# A minibinder against the sporulation protein YqfC

## The target and its site

The target is the sporulation protein YqfC from Eubacteriales, or possibly one domain of it. Its site consists mostly of strands and carries several tyrosines, which an 89-residue minibinder meets with its strand 4 and helix 1. All structures and binding effects described here are computed, and none is measured.

Target sequence: MQEHAREAVVSALKLPKDVMMGEVLLSFIGRQAVLIENYRSIVLYTDTLVKLQARNCRVLIHGARLTIEYYTSDEMRIAGFIQSVEFESS

Starting design: GLYIDGDFYIEEDENALRIYIRTRSGERRQAELRRSNADRQAIIAFLIAARNALRNRYPGISDEELEEIIEEIRELIERFVERVEREEQ

In silico complex, binder last:
């Protein structure tokens, strides 16, 4: 029984990042910026809509003059005027 | 890689293009375009992040100078994507 638990932990540690990815995290600085962590890809970017694919949903960020301040493998910071955020089933 | 100057540069390896900016606190990775995720939207995001990085580091940069640098970055992206596609054949 403990052998199976230990093997599961070792196997989980070897899984690709996208399988191990936690929930998408959104951290806001008021309506002027949002830091997004644990996203998989960008579905669509415009200066009024950013749509992201996460592990189990899509995130839609609506606003005006939206721009990408930085964009790394697991973090993105969007700035501008944020009006709303929606989640869709992926 | 591509070097704009000592405070803004792009490194390339087998897996990614990475933009770095030298700040008072050290070097910081500003953007990354990975071979595993180099579709059209990722390229757009990488270029937007590059543009914002250049404006922030060089606030006096003209629109013309900025666009000239962005065109060089776009060419680097094209070569990177072509290499990745060739290697995946």
């Amino acid at each position: 029984m403990q052998e199976h638990a230990r093997e599961a932990v070792v196997s989980a540690l070897k899984l690709p990042k996208d399988v191990m990815m936690g929930e998408v995290l959104l951290s806001f600085i008021g309506r002027q910026a949002v830091l997004i962590e644990n996203y998989r890809s960008i579905v669509l970017y415009t200066d009024t809509l950013v749509k992201l694919q996460a592990r189990n949903c899509r995130v839609l960020i609506h606003g005006a003059r939206l721009t990408i301040e930085y964009y790394t493998s697991d973090e993105m910071r969007i700035a501008g005027f944020i009006q709303s955020v929606e989640f869709e089933s992926s | 890689g591509l070097y704009i100057d000592g405070d803004f540069y792009i490194e390339e390896d087998e897996n990614a293009l990475r933009i770095y900016i030298r700040t008072r606190s050290g070097e910081r990775r500003q953007a990354e375009l990975r071979r595993s995720n180099a579709d059209r939207q990722a390229i757009i995001a990488f270029l937007i992040a590059a543009r914002n990085a250049l404006r922030n580091r060089y606030p006096g940069i003209s629109d013309e100078e900025l666009e000239e640098i962005i065109e060089e970055i776009r060419e680097l992206i094209e070569r990177f994507v072509e290499r990745v596609e060739r290697e995946e054949q």

The site spans target residues Tyr39 to Tyr45 and Thr67 to Asp74. Each step changes one or two binder residues in the best design so far and is compared with that design.

## Strand 4 and the helix near target Tyr70

Step 1 changes Glu27 to Ile and produces weaker predicted binding. Neither residue makes steady contact with the target from this strand 4 position, so the contacts do not explain the loss.

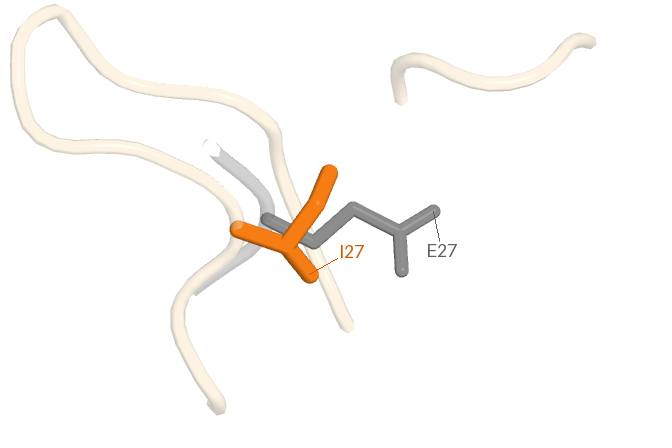
Glu27 to Ile, with the old side chain gray and the new one orange; target residues, blue in the close-ups, are too distant to appear here. Here and below, any dashes link polar atoms that lie close in one sampled model; only those that persist from model to model count as bonds in the text.

With Ala31 changed to Leu in step 2, predicted binding falls sharply. The alanine, also on strand 4, only grazes target Tyr71 and Thr72, and the variant has no reliable bound pose. Leucine may be too bulky this close to the target.

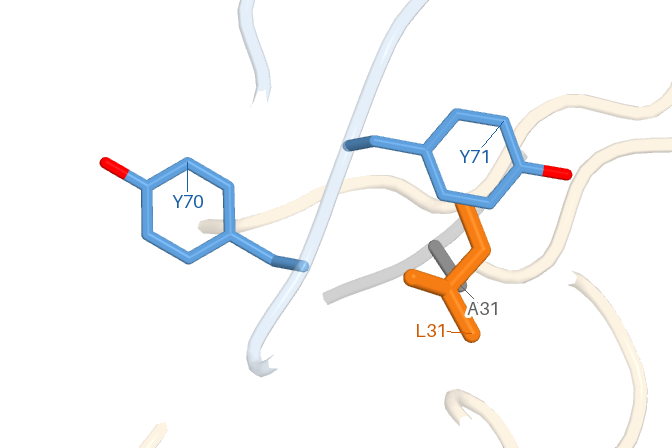
Ala31 to Leu, with target Tyr70 and Tyr71.

Step 3, Ala49 to Thr, brings a large decline in computed affinity. Ala49 lies on helix 1 against target Tyr70, and with threonine the complex cannot be modelled confidently. A branched, partly polar side chain probably fits poorly where a methyl group meets the ring.

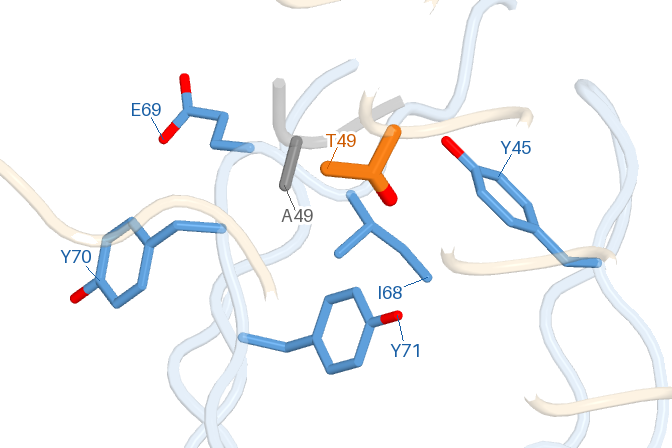
Ala49 to Thr, with target Tyr45 and Ile68 through Tyr71.

The step 4 variant, Asn37 to Trp with Ala49 to Phe, is predicted to bind far worse. Asn37, in a loop, lightly touches target Arg40, Ser41 and Tyr71, and no dependable pose remains. Crowding at position 49 would agree with step 3, although the tryptophan may contribute.

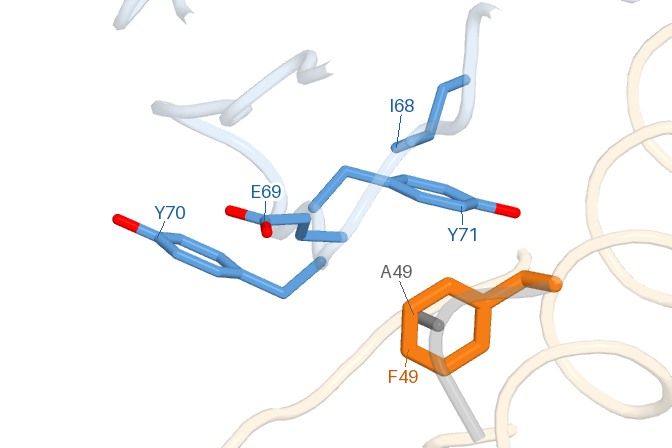
Ala49 to Phe, with target Ile68 through Tyr71.

## Polar contacts and strand 2

Step 5 changes Arg34 to Asn and Asn52 to Leu, giving weaker modelled binding. The pose shifts, and position 34 on strand 4 loses its faint contact with target Ser73. Asn52, on helix 1, hydrogen bonds to target Thr67 and the backbone of Ile68, whereas leucine cannot form these bonds and rests on Tyr71. The bonds may help locate the helix, though the two changes are not separated.

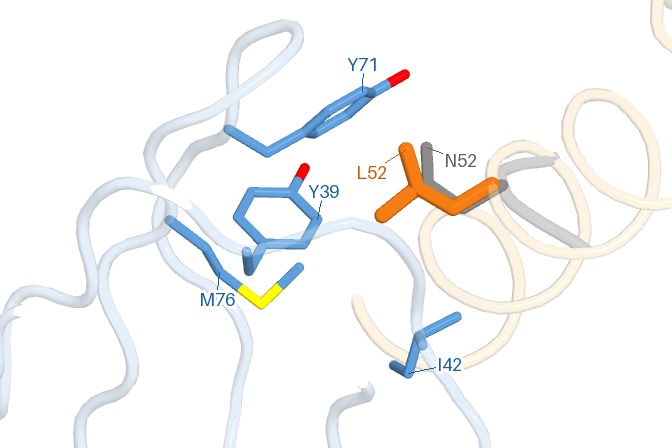
Asn52 to Leu, with the old binder laid onto the new pose, beside target Tyr39, Ile42, Tyr71 and Met76.

With Gln41 changed to Ile in step 6, predicted binding stays about level. The glutamine, on helix 1, lies across target Ile42, Val43 and Leu44 and hydrogen bonds to the backbone of Tyr45. Isoleucine keeps only the Ile42 contact, so the others appear dispensable or are offset by nonpolar packing. Gln41 is retained.

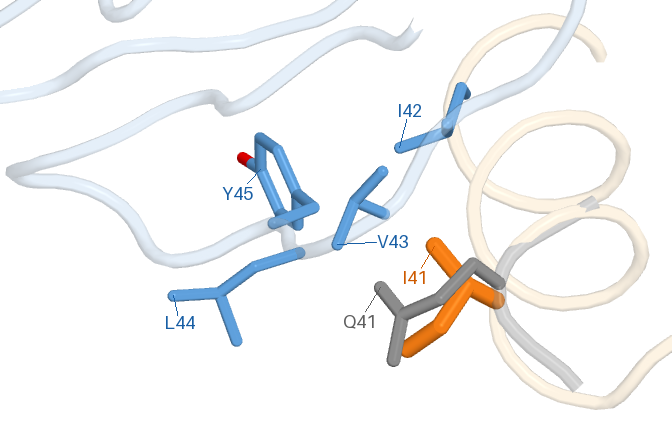
Gln41 to Ile, with target Ile42 through Tyr45.

Step 7, Ile10 to Val, improves computed affinity and is carried forward. Neither residue steadily touches the target from this strand 2 position. An effect on the binder's own packing is possible, but the contacts offer no explanation.

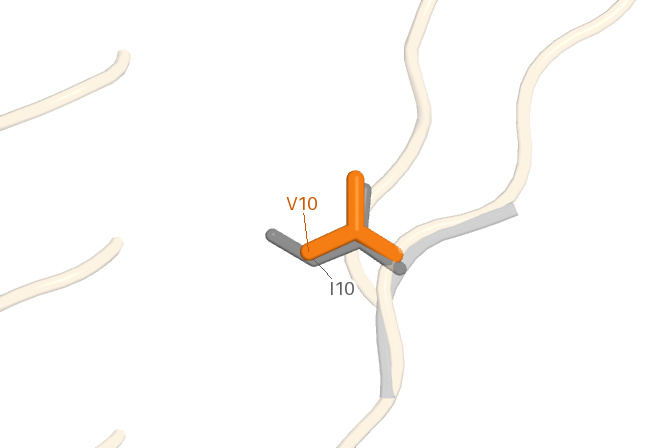
Ile10 to Val, with no target residue close enough to be drawn.

## Around target Tyr71

The step 8 variant, Ala45 to Val with Phe46 to Asp, is expected to bind far worse. On helix 1, Ala45 presses against target Tyr71 and Phe46 brushes it, but the variant has no trustworthy pose. Either added bulk or a charge replacing an aromatic ring could be responsible.

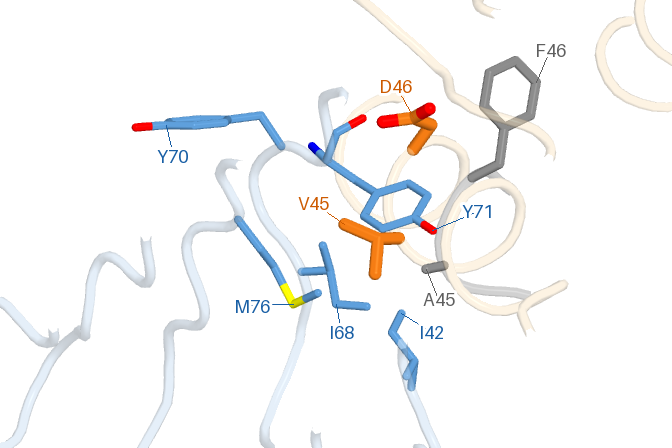
Ala45 to Val and Phe46 to Asp, laid onto the earlier pose, with target Ile42, Ile68, Tyr70, Tyr71 and Met76.

Step 9 combines Gln30 to Arg with Ile48 to Val and produces much weaker predicted binding. Gln30, on strand 4, pairs backbone to backbone with target Tyr71 and hydrogen bonds to the backbone of Glu69. Ile48, on helix 1, sits against target Tyr45 and Ile68. The variant cannot be placed confidently, and neither change can be singled out.

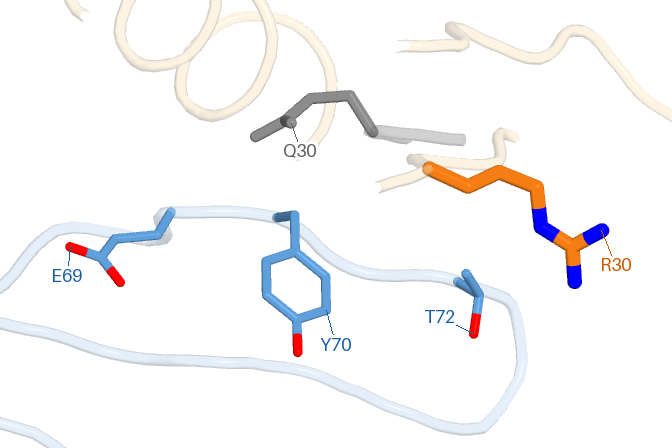
Gln30 to Arg, with target Glu69, Tyr70 and Thr72.

With Glu32 to Asp and Phe46 to Asp in step 10, modelled binding drops steeply. Glu32, on strand 4, pairs with the backbone of target Tyr71, contacts Thr72 and hydrogen bonds to the backbone of Ser73. No reliable pose survives. Aspartate may be too short at position 32, but Asp46 is also shared with step 8.

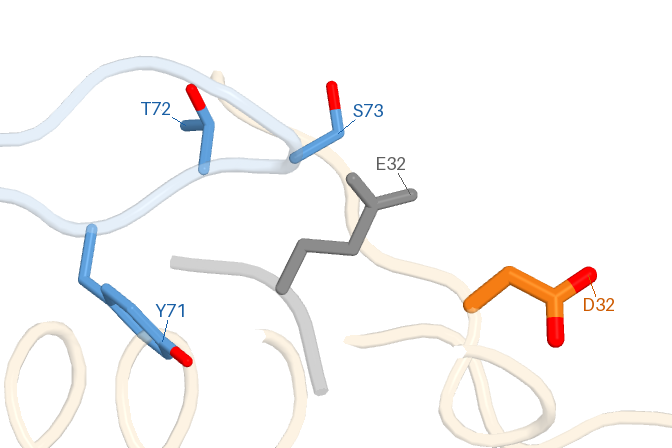
Glu32 to Asp, laid onto the earlier pose, with target Tyr71, Thr72 and Ser73.

Step 11, Ala45 to Met with Phe46 to Ser, causes a large decline in predicted affinity. Both residues beside target Tyr71 change again, and the pose is again uncertain. As in step 8, position 45 grows while position 46 loses its ring, and either could disturb the fit.

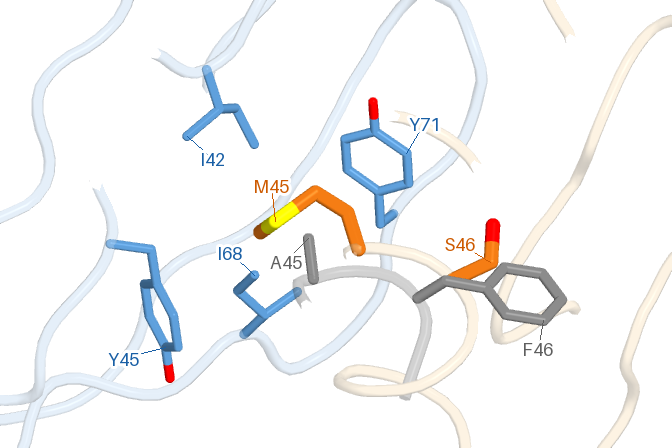
Ala45 to Met and Phe46 to Ser, with target Ile42, Tyr45, Ile68 and Tyr71.

The step 12 variant, Phe46 to Tyr with Ile48 to Val, is predicted to bind better and becomes the best design so far. Tyr46 keeps a ring in light contact with target Tyr71, and Val48 still lies against target Tyr45 and Ile68. The unchanged contacts do not explain the gain, but valine at position 48, also present in step 9, is evidently acceptable in this setting.

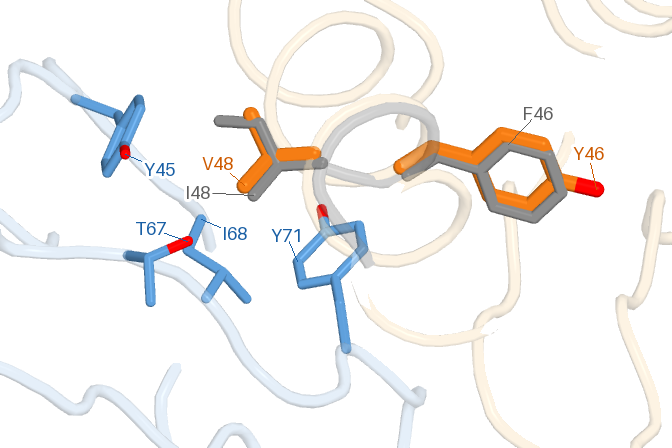
Ile48 to Val and Phe46 to Tyr, with target Tyr45, Thr67, Ile68 and Tyr71.

## The strand pairing and the helix face

Step 13 changes Glu32 to Asn and Asn52 to Met, giving much weaker computed binding. The original residues hydrogen bond at opposite ends of the target's strand, Glu32 to Ser73 and Asn52 to Thr67 and Ile68. The variant has no dependable pose, perhaps because asparagine is shorter than glutamate and methionine lacks an amide.

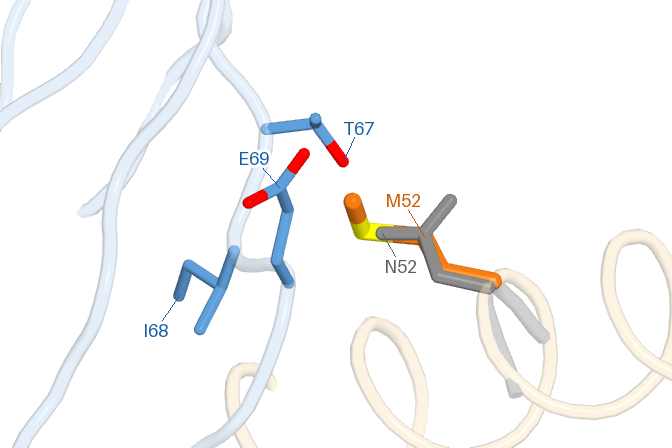
Asn52 to Met, laid onto the earlier pose, with target Thr67, Ile68 and Glu69.

With Arg34 to Gln and Ala49 to Trp in step 14, predicted binding falls sharply. Arg34 rests on target Ser73 and Ala49 on Tyr70, whereas the variant cannot be placed reliably. Tryptophan probably overfills a space that seems too tight even for threonine, although losing the arginine may also matter.

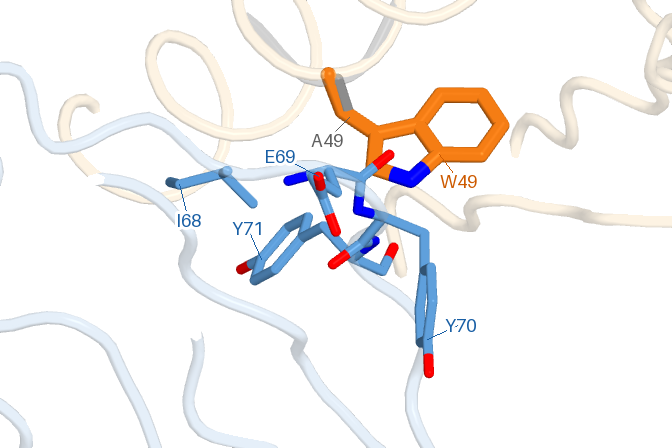
Ala49 to Trp, laid onto the earlier pose, with target Ile68 through Tyr71.

Step 15, Glu32 to Ile with Ala45 to Phe, brings a large decline in modelled affinity. No convincing pose is found. Isoleucine has no side-chain group to hydrogen bond with target Ser73, and phenylalanine may crowd target Tyr71.

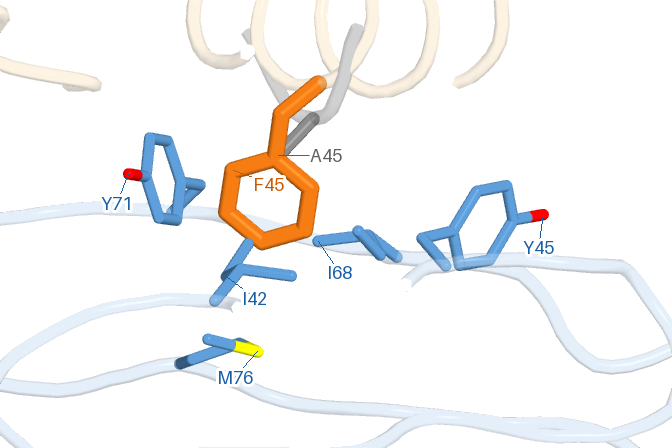
Ala45 to Phe, laid onto the earlier pose, with target Ile42, Tyr45, Ile68, Tyr71 and Met76.

The step 16 variant, Gln30 to Arg with Ala38 to His, is predicted to bind better, and both changes are kept. Arg30 preserves the backbone pairing with target Tyr71, loop position 38 still makes no steady contact, and binder Ala45 gains a contact with target Ile42. Arginine might suit the nearby target Glu69, but no salt bridge is seen and neither change is isolated. Arg30 and Val48 now coexist, so their poor result in step 9 appears to depend on the surrounding sequence.

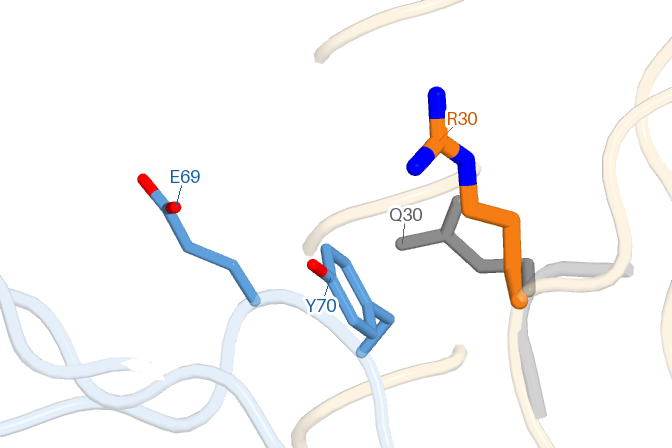
Gln30 to Arg, with target Glu69 and Tyr70.

Step 17 changes Val48 to Thr and Ala49 to Leu and produces much weaker predicted binding. The original pair covers target Tyr45, Ile68 and Tyr70, and the variant's pose is unreliable. Threonine brings a hydroxyl to a largely nonpolar patch, while leucine again enlarges position 49, so both are plausible causes.

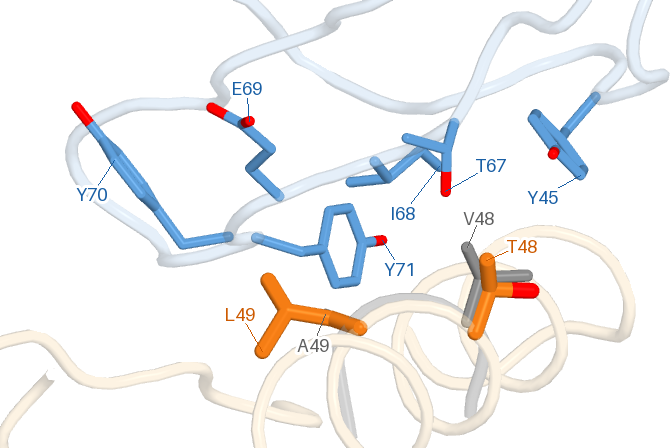
Ala49 to Leu and Val48 to Thr, laid onto the earlier pose, with target Tyr45 and Thr67 through Tyr71.

With Ala45 to Lys and Val48 to Ile in step 18, computed binding drops steeply. No confident pose remains. Isoleucine has already occupied position 48 in well-defined complexes, so the likelier cause is the long, charged lysine where alanine meets target Ile42 and Tyr71.

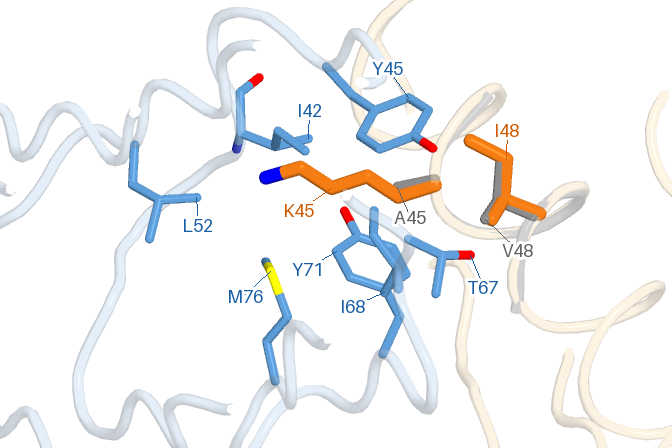
Val48 to Ile and Ala45 to Lys, laid onto the earlier pose, with target Ile42, Tyr45, Leu52, Thr67, Ile68, Tyr71 and Met76.

## What the site asks of a binder

The best design overall comes from step 16 and carries Val10, Arg30, His38, Tyr46 and Val48. Its interface is modelled confidently, and it is predicted to bind far better than the start.

Final design: GLYIDGDFYVEEDENALRIYIRTRSGERRRAELRRSNHDRQAIIAYLVAARNALRNRYPGISDEELEEIIEEIRELIERFVERVEREEQ

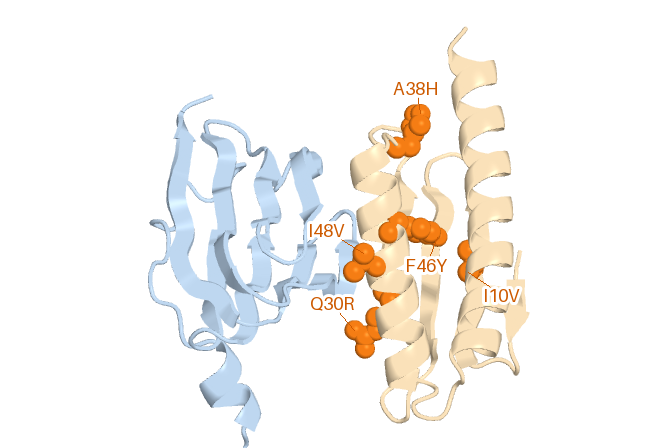
The final complex, with the target pale blue, the binder pale orange and the side chains that differ from the start as orange spheres.

On strand 4, the predictions favor backbone pairing of binder positions 30 and 32 with target Tyr71, and a glutamate at 32 that reaches target Ser73. Binder Arg29 lies against target Thr72, while Arg34 contacts Ser73 and hydrogen bonds to the backbone of Arg40.

On helix 1, they favor alanine at 45 and 49 against the target's tyrosines, an aromatic ring at 46 beside Tyr71, and valine or isoleucine at 48 over target Tyr45 and Ile68. Asparagine at 52 supplies hydrogen bonds to target Thr67 and Ile68, while position 41 accepts glutamine or isoleucine.

The predictions disfavor larger side chains at binder positions 31, 45 and 49, small polar residues at 46, and replacement of Glu32 or Asn52. Of these, only the changes at 31 and 49 are tested singly, so the rest is inferred from paired changes.